# What does a mixed greasy and charged protein face ask of an antibody?

What must an antibody offer a surface where oily and charged side chains sit side by side? The target is a DUF6894 family protein from Brevundimonas, and the binder is an antibody Fv with a heavy chain (HC) and a light chain (LC).

Target sequence: MASYHYAVTGIAPPTHLTVEAVDDRSANRDAVRFLAELLRDLAVSDCDGSGVRVEVRNAGGDLLGYAVASWSFSADMPDSDGRVPPAPELRR

Starting binder: VH: EVQLVQSGAEVKKPGESLKISCKGSGYTFTDYWIGWVRQMPGKGLEWMGVIYPYNSDTRYSPSFQGQVTISADKSISTAYLQWSSLKASDTAMYYCARILLYGVSEGGPDGMDVWGKGTTVTVSS VL: QSVLTQPPSASGTPGQRVTISCSGSSSNISYRRVYWYQQLPGTAPKLFIYRDNYRLSGVPDRFSGSKSGTSASLAISGLRSEDEADYYCAASRIITNQRVFGTGTKVTVL

Co-folded model of the target and the binder:
């Protein structure tokens, strides 16, 4: 088992946490599952934002990757462009 | 063995300051949040707040925001709960517990899995 | 602040099944991890159930947790005198690490 750090941004408050995993691959897979659980745990007001990002780092601080969920909802507002952000890249 | 050792019982007067401690051992102190729970005599458990010693990220229950200060000194694996001016209504048992914020299938249990034995605080005139 | 509501007491004779409910607000229980703590008289609480229905190591398998809708439940099958204690449910919000405890249930073995 090794320690990994997740950094959560895009919703308030920004949060760092420690997760244990057997290797880098497991830590990355668990970040996807963690993001899914975060999305279910959002308060109604959190949904007014545009997304959530989970960065995965090893104990040495090296970035291993990230998982992201994004959303955008157009409203009929006179001063809004109503743009839809691009879908997240599945491979980067 | 994983343990949280809390400081001894306190008898104080209203208006006095107090700082109680919770020392962790047998695990990596900065990997866990430390939470504080109040139990007034004959009453249930009340969430007070939590600190992440890794970066001192500190979060309070709305009921306790501005009433207490939670802090930590990671160099000695110790978290603290403090009052600047005690009230008689602060008379209670105070527990610390370690918290793994999010447990995965290969991690240990999450939540408040190890508790201190508590610090009794008595505030009387 | 939100409160998780539990019955103030529950009782049974040895060998009976006792069930303790934990009722939340409309959104709290369904989307959050639920925990159960046992508090024996004069002692600190102990974690019994984590992540809705997982038993902590050393907790007898006659203790089980479940969750449905906005309610969680702790069941004690085969009630024993050593089960006489206060039981608290709790829920947490991951991003804020805010926790809420239930009102507590005193279990009495008759």
């Amino acid at each position: 088992m090794a320690s990994y750090h997740y950094a959560v941004t895009g919703i308030a408050p920004p949060t760092h946490l420690t997760v244990e995993a057997v290797d880098d691959r497991s830590a990355n897979r668990d970040a996807v599952r963690f993001l899914a659980e975060l999305l279910r745990d959002l308060a109604v007001s959190d949904c007014d934002g545009s997304g959530v990002r989970v960065e995965v780092r090893n104990a040495g601080g090296d970035l291993l990757g990230y998982a992201v969920a994004s959303w955008s909802f157009s409203a009929d507002m006179p001063d809004s462009d109503g743009r839809v952000p691009p879908a997240p890249e599945l491979r980067r | 063995e994983v343990q949280l050792v809390q400081s001894g019982a306190e008898v104080k007067k209203p208006g006095e300051s107090l700082k109680i401690s919770c020392k962790g051992s047998g695990y990596t102190f900065t990997d866990y949040w430390i939470g504080w729970v109040r139990q007034m005599p004959g009453k249930g458990l009340e969430w007070m707040g939590v600190i992440y010693p890794y970066n001192s990220d500190t979060r309070y229950s709305p009921s306790f925001q501005g009433q207490v200060t939670i802090s930590a000194d990671k160099s000695i694996s110790t978290a603290y709960l403090q009052w600047s001016s005690l009230k008689a209504s602060d008379t209670a048992m105070y527990y610390c517990a370690r918290i793994l914020l999010y447990g995965v299938s290969e991690g240990g249990p999450d939540g408040m899995d190890v508790w201190g034995k508590g610090t009794t605080v008595t505030v009387s005139s | 602040q939100s409160v998780l509501t539990q019955p103030p007491s529950a009782s049974g004779t040895p060998g009976q099944r006792v069930t303790i409910s934990c009722s939340g607000s409309s959104s709290n229980i369904s989307y959050r991890r639920v925990y159960w703590y046992q508090q024996l008289p004069g002692t600190a609480p102990k974690l019994f159930i984590y992540r809705d229905n997982y038993r902590l190591s050393g907790v007898p398998d006659r203790f089980s947790g479940s969750k449905s809708g906005t309610s969680a439940s702790l069941a004690i099958s085969g009630l024993r005198s050593e089960d006489e204690a206060d039981y608290y449910c709790a829920a947490s919000r991951i991003i804020t690490n805010q926790r809420v405890f239930g009102t507590g249930t005193k279990v009495t073995v008759l």

Residues are numbered sequentially along each chain. On the target, one helix presents F34 and L38 beside the acids E37 and D41, while a neighbouring strand offers T15, H16, L17 and T18. A binder has to cover the oily parts without leaving the charges unanswered. In the starting model, HC Y102 covers F34 and E37, LC R33 pairs with E37, LC R32 pairs with D41, and LC I94 and I95 lie over the oily side of the helix.

Structures and verdicts here are both computed, not measured in a laboratory, so whether any of these designs really binds is unknown. Each candidate is compared with the parent, meaning the best design so far.

## HC D57T/LC R93F

Would swapping HC D57T in CDR-H2 and LC R93F in CDR-L3 make the binder better? Probably not; it looks far worse in the prediction, and the parent stays. HC D57 only grazes the target's P14, and T57 holds nothing steadily. LC R93 forms a salt bridge with the target's D46, whereas F93 merely brushes D41. Phenylalanine has no charge to offer an acid, which may be part of the problem. Packing by HC Y52 on L17, HC Y54 on H5 and LC I95 on L38 also disappears, and the pair can't be separated.

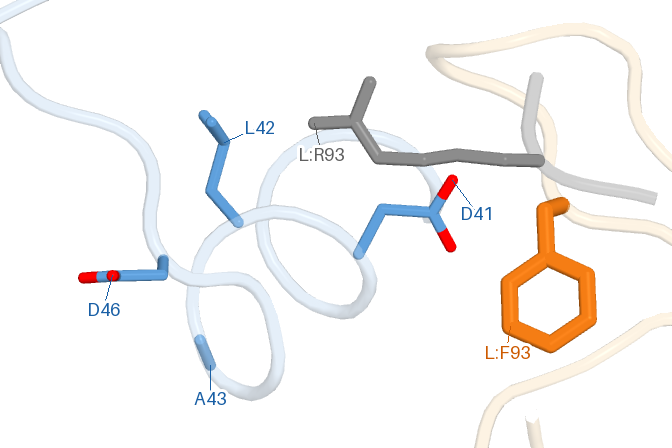
Close-up of LC R93F, with the old side chain gray, the new one orange and the target's D41, L42, A43 and D46 blue. Throughout, dashed lines are the polar contacts of just the one model drawn; the discussion ignores those that don't recur across predictions.

## HC R59K/LC R33A

Tell me whether the variant with HC R59K in CDR-H2 and LC R33A in CDR-L1 gains or loses affinity for the target. It is predicted to lose a great deal, so the parent is kept. There, HC R59 packs on the target's P13 and hydrogen-bonds to T15 and to the backbone of P14, while LC R33 forms a salt bridge with E37. The model finds no reliable placement for the variant, so its new contacts can't be read. Alanine cannot pair with E37's charge, a plausible but unisolated cause.

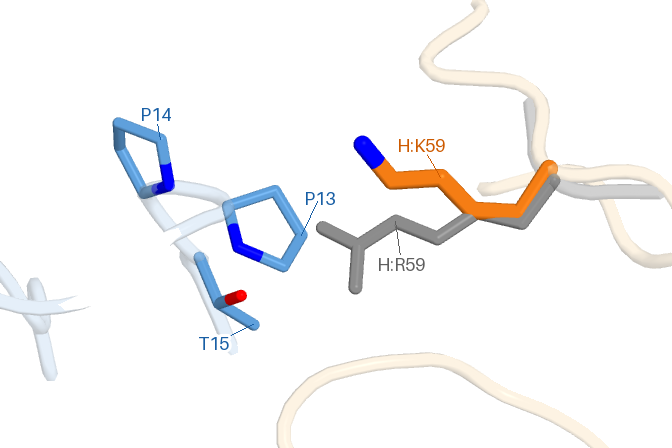
Close-up of HC R59K laid onto the earlier design's pose, with the target's P13, P14 and T15.

## HC Y102K/LC R93K

Can HC Y102K in CDR-H3, together with LC R93K in CDR-L3, be regarded as beneficial for engagement of the target? No, it is predicted to be detrimental, and the parent stands. HC Y102 packs on the target's F34 and E37; K102 instead makes a salt bridge with E20. LC K93 only skims D41 and S45, without R93's salt bridge to D46. New hydrogen bonds appear from HC D31's backbone to T18, from HC W33 to the backbone of H16 and from HC S105 to D30. Against that, HC Y52 loses its packing on L17 and its bond to T18's backbone, and HC Y54 leaves H5. Lysine has no aromatic ring to lay against F34, which may outweigh the polar gains.

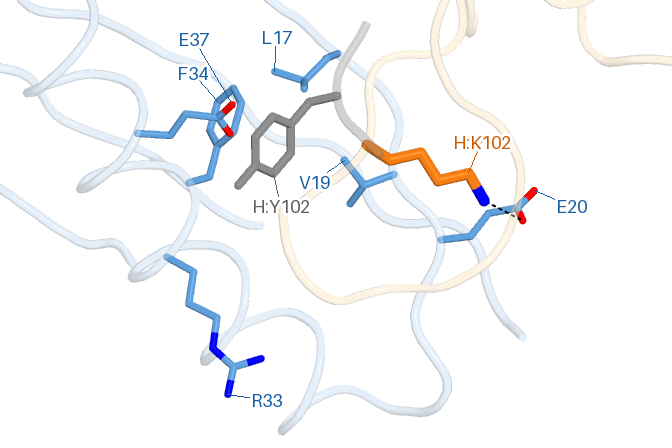
Close-up of HC Y102K, with the target's L17, V19, E20, R33, F34 and E37.

## LC R32G/LC R93G

Can the variant carrying LC R32G in CDR-L1 and LC R93G in CDR-L3 out-bind the parent? No, it is expected to fall far short, and neither swap is kept. In the parent, R32 forms a salt bridge with the target's D41 and R93 with D46. With glycine at both positions, the predicted complex has no dependable arrangement. Removing two positive charges that face acids is a likely contributor, though the swaps are not tested singly.

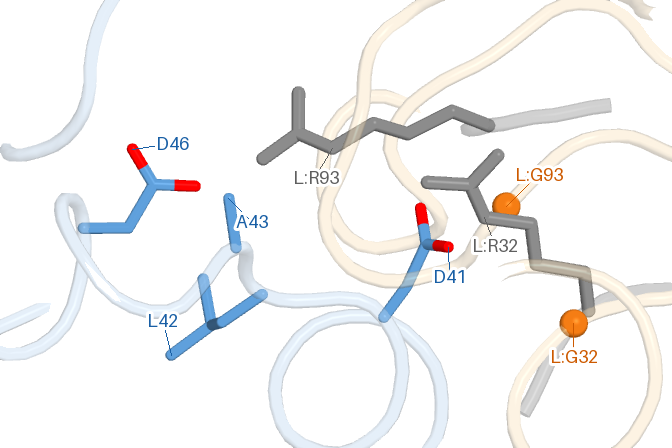
Close-up of LC R93G and LC R32G laid onto the earlier design's pose, with the target's D41, L42, A43 and D46.

## LC I95R/LC T96M

Do LC I95R and LC T96M, neighbours in CDR-L3, hurt the binder's binding? Yes, severely, according to the prediction, so the parent remains. I95 packs on the target's V8 and L38, and its backbone hydrogen-bonds to T15; T96 has no steady contact. The variant's pose is too uncertain to show what replaces them. A charged arginine is probably a poor substitute for an oily side chain beside V8 and L38.

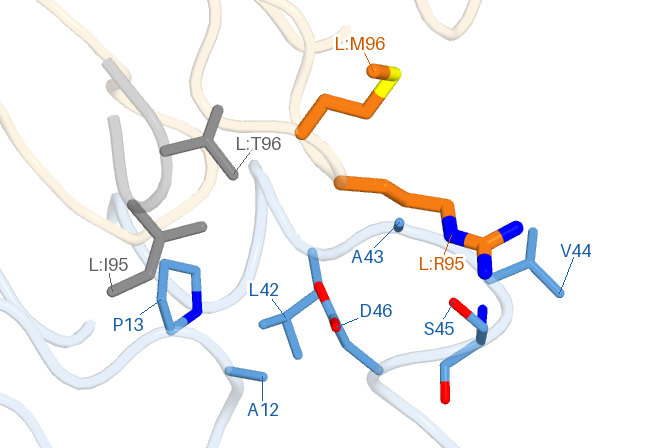
Close-up of LC I95R and LC T96M laid onto the earlier design's pose, with the target's A12, P13, L42, A43, V44, S45 and D46.

## HC S105T/LC S92R

Would HC S105T in CDR-H3 and LC S92R in CDR-L3 make the binder better? Probably not; it looks far worse, and the parent is unchanged. HC S105 lightly touches the target's R33, and LC S92 has no lasting contact. The model cannot place the variant with confidence, and such slight contacts do not explain so large a predicted loss.

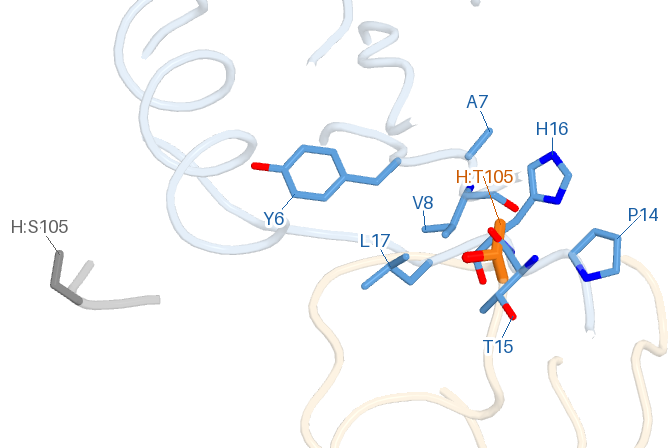
Close-up of HC S105T laid onto the earlier design's pose, with the target's Y6, A7, V8, P14, T15, H16 and L17.

## HC Y52T/HC V104S

Tell me whether the variant with HC Y52T in CDR-H2 and HC V104S in CDR-H3 gains or loses affinity for the target. It is predicted to gain affinity, and both swaps carry forward into a new parent. This is surprising from the contacts: Y52 packs on the target's H16 and L17 and hydrogen-bonds to T18 and its backbone, yet T52 holds nothing steadily. V104 packs on D30, while S104 lightly touches D30 and E20. HC D31 gains a hydrogen bond to T18, and HC Y54 gives up H5. A polar serine may sit more easily than valine beside acids, but the contacts don't fully account for the gain.

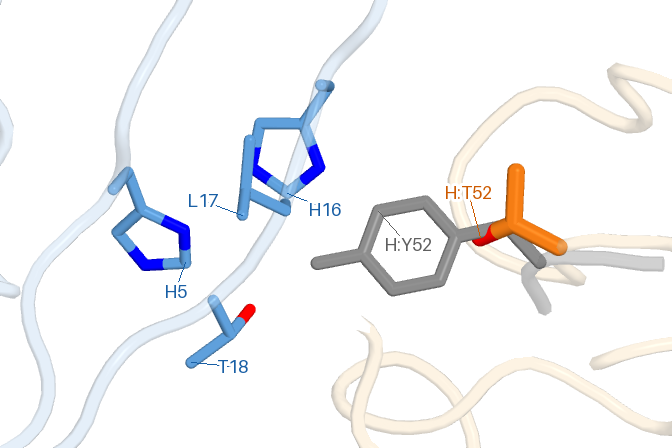
Close-up of HC Y52T, with the target's H5, H16, L17 and T18.

## LC S27M/LC R33N

Can LC S27M and LC R33N, both in CDR-L1, be regarded as beneficial for engagement of the target? No, the pair is predicted to be strongly detrimental, so the new parent stays. S27 packs on the target's V44, and M27 touches it only lightly. R33 forms a salt bridge with E37, which N33 trades for a hydrogen bond to R40. Neutral asparagine cannot replace the charge pairing with E37, a likely factor in the loss.

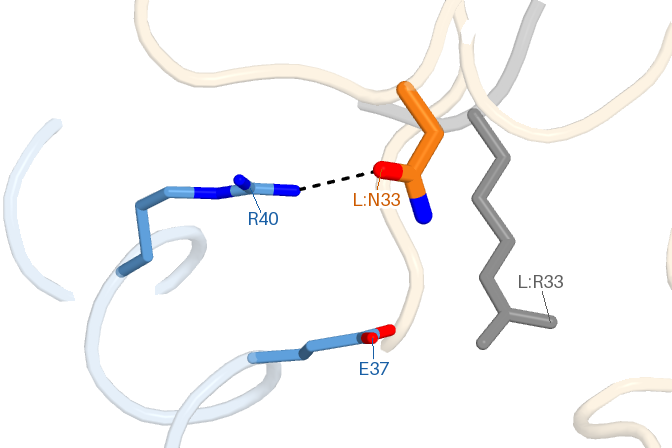
Close-up of LC R33N, with the target's E37 and R40.

## HC Y54L/LC R93K

Can the variant with HC Y54L in CDR-H2 and LC R93K in CDR-L3 out-bind the parent? No, it is predicted to fall short, and the parent is retained. HC Y54 now packs on the target's H16, but L54 finds no steady partner. In this parent, LC R93 packs on D41, forms a salt bridge with it and hydrogen-bonds to S45; K93 just grazes both. LC R32 gains a hydrogen bond to S45, without rescuing the prediction. Leucine's lack of an aromatic ring to meet H16 may matter, though K93 could equally be responsible.

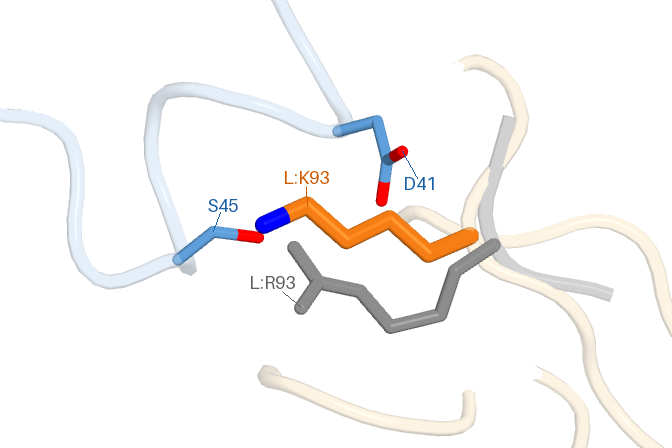
Close-up of LC R93K, with the target's D41 and S45.

## HC S104N/LC I95H

Do HC S104N in CDR-H3 and LC I95H in CDR-L3 hurt the binder's binding? Yes, the predicted harm is large, and the parent holds. HC S104 has only light contact with the target's E20 and D30, whereas N104 packs on V44. LC I95 packs on L38 and L42 and its backbone hydrogen-bonds to D41; H95 keeps no steady contact. Histidine is more polar than isoleucine and probably suits these leucines less well. The whole pose shifts too, so the loss can't be pinned to one swap.

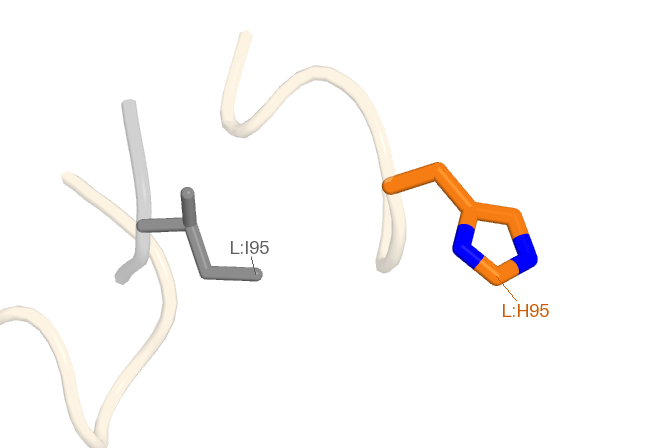
Close-up of LC I95H with the old binder laid onto the new pose, where no target residue is close enough to be drawn.

## HC Y54N/LC R93P

Would HC Y54N in CDR-H2 and LC R93P in CDR-L3 make the binder better? Probably not; it looks far worse, and the parent survives. At stake are HC Y54's packing on the target's H16 and LC R93's salt bridge with D41 and hydrogen bond to S45. No trustworthy pose emerges to show what N54 and P93 do. Proline has no charge with which to answer D41, one possible reason among others.

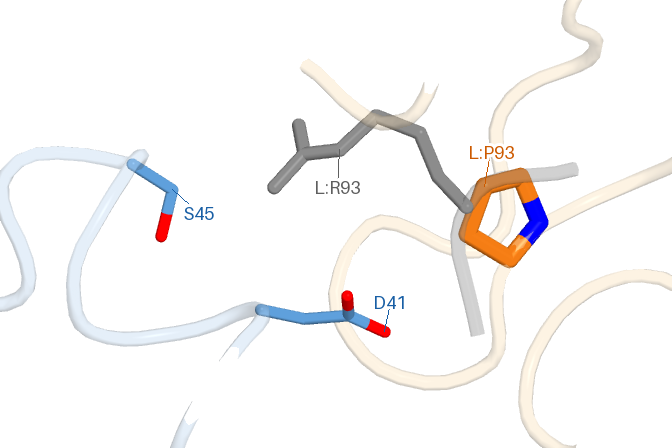
Close-up of LC R93P, with the target's D41 and S45.

## HC E106L/LC R32N

Tell me whether the variant with HC E106L in CDR-H3 and LC R32N in CDR-L1 gains or loses affinity for the target. Neither; predicted affinity is about the same, and the parent is kept. HC E106 and L106 each make only slight contact with the target's M1. LC R32 touches D41 lightly in this parent, and N32 hydrogen-bonds to it. Asparagine is polar enough to keep company with an acid, which fits the level result.

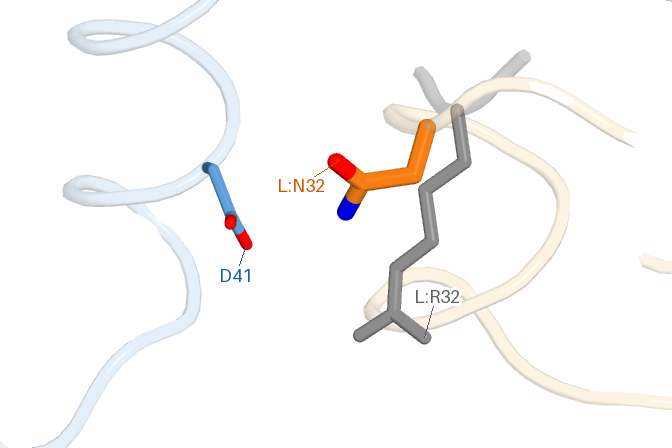
Close-up of LC R32N, with the target's D41.

## HC G107L/LC Y31F

Can HC G107L in CDR-H3 and LC Y31F in CDR-L1 be regarded as beneficial for engagement of the target? No, the pair is predicted to be highly detrimental, and the parent stays. HC G107 has no steady contact, while L107 packs on the target's E20. LC F31 preserves Y31's packing on R40 and V44. HC D31 loses its hydrogen bond to T18. Oily leucine against charged E20 is a doubtful match, but the swaps are not separated.

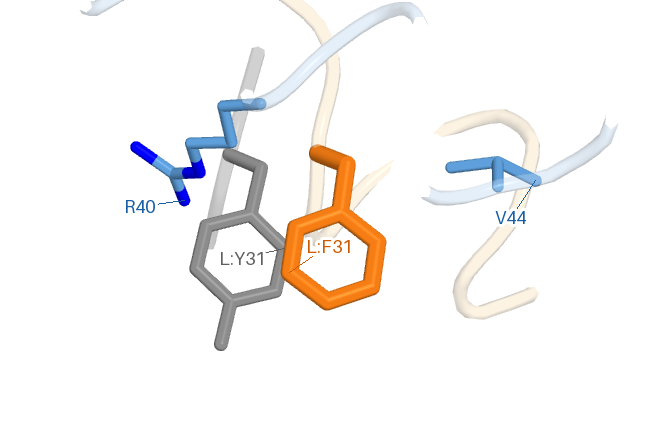
Close-up of LC Y31F, with the target's R40 and V44.

## HC L101F/LC S92L

Can the variant with HC L101F in CDR-H3 and LC S92L in CDR-L3 out-bind the parent? Yes, it is predicted to, and both swaps carry forward into a new parent. HC L101 packs on the target's L17; F101 reaches T15, L17 and F34. LC 92 has no steady contact either way. HC Y102 also gains packing on V19 and a hydrogen bond to the backbone of F34. The costs are LC R93's salt bridge with D41 and LC I95's packing on L38. The larger aromatic ring probably covers more of the oily surface, though LC S92L may contribute.

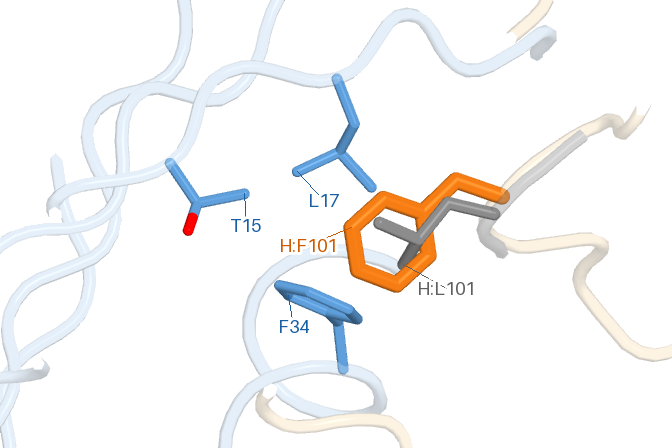
Close-up of HC L101F, with the target's T15, L17 and F34.

## HC G103I/HC D110F

Do HC G103I and HC D110F, both in CDR-H3, hurt the binder's binding? Yes, badly, by prediction, and the parent is unchanged. Neither G103 nor D110 has a steady target contact, and the variant yields no pose firm enough to interpret. The contacts therefore leave this large loss unexplained.

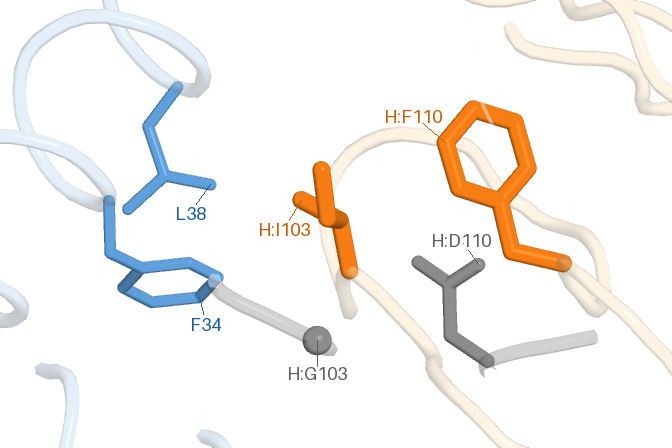
Close-up of HC G103I and HC D110F laid onto the earlier design's pose, with the target's F34 and L38.

## Which design comes out best?

The best design combines HC Y52T, HC V104S, HC L101F and LC S92L, and is predicted to be far better than the starting binder.

Final binder: VH: EVQLVQSGAEVKKPGESLKISCKGSGYTFTDYWIGWVRQMPGKGLEWMGVITPYNSDTRYSPSFQGQVTISADKSISTAYLQWSSLKASDTAMYYCARILFYGSSEGGPDGMDVWGKGTTVTVSS VL: QSVLTQPPSASGTPGQRVTISCSGSSSNISYRRVYWYQQLPGTAPKLFIYRDNYRLSGVPDRFSGSKSGTSASLAISGLRSEDEADYYCAALRIITNQRVFGTGTKVTVL

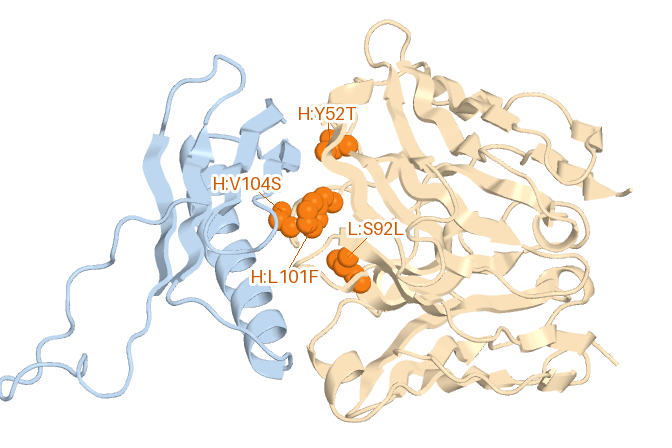
The whole final complex, with the target pale blue, the binder pale orange and the side chains that differ from the start shown as orange spheres.

## What does this target want from a binder?

The predictions favor aromatic cover from CDR-H3. HC F101 spans T15, L17 and F34, and HC Y102 packs on V19, F34 and E37; lysine at 102 fares worse, albeit alongside another swap. In CDR-H2, they favor keeping Y54 against H16 and R59 beside P13 and T15, while Y52 proves dispensable in the company of V104S.

What should answer the acids? An arginine at LC 33 is the clearest choice, facing E37: alanine and asparagine both accompany large predicted losses. LC 32, facing D41, tolerates asparagine in one pairing, but glycine appears in a poor one. LC R93 is less certain. Every replacement tried there accompanies a loss, always with a second swap, yet the best design improves while losing that residue's salt bridge with D41.

LC 95 favors an oily side chain, since arginine and histidine both coincide with large losses. At HC 104, serine appears in a gain and asparagine in a loss, each with a partner, so small and polar is only a tentative preference.

What is best avoided? The predictions warn against trading the arginine at LC 33 for a neutral side chain, putting polar or charged groups at LC 95, and assuming that residues without contacts are free to change. HC G103I/HC D110F is the caution there, although LC S92L shows that a silent position can sometimes accept a swap.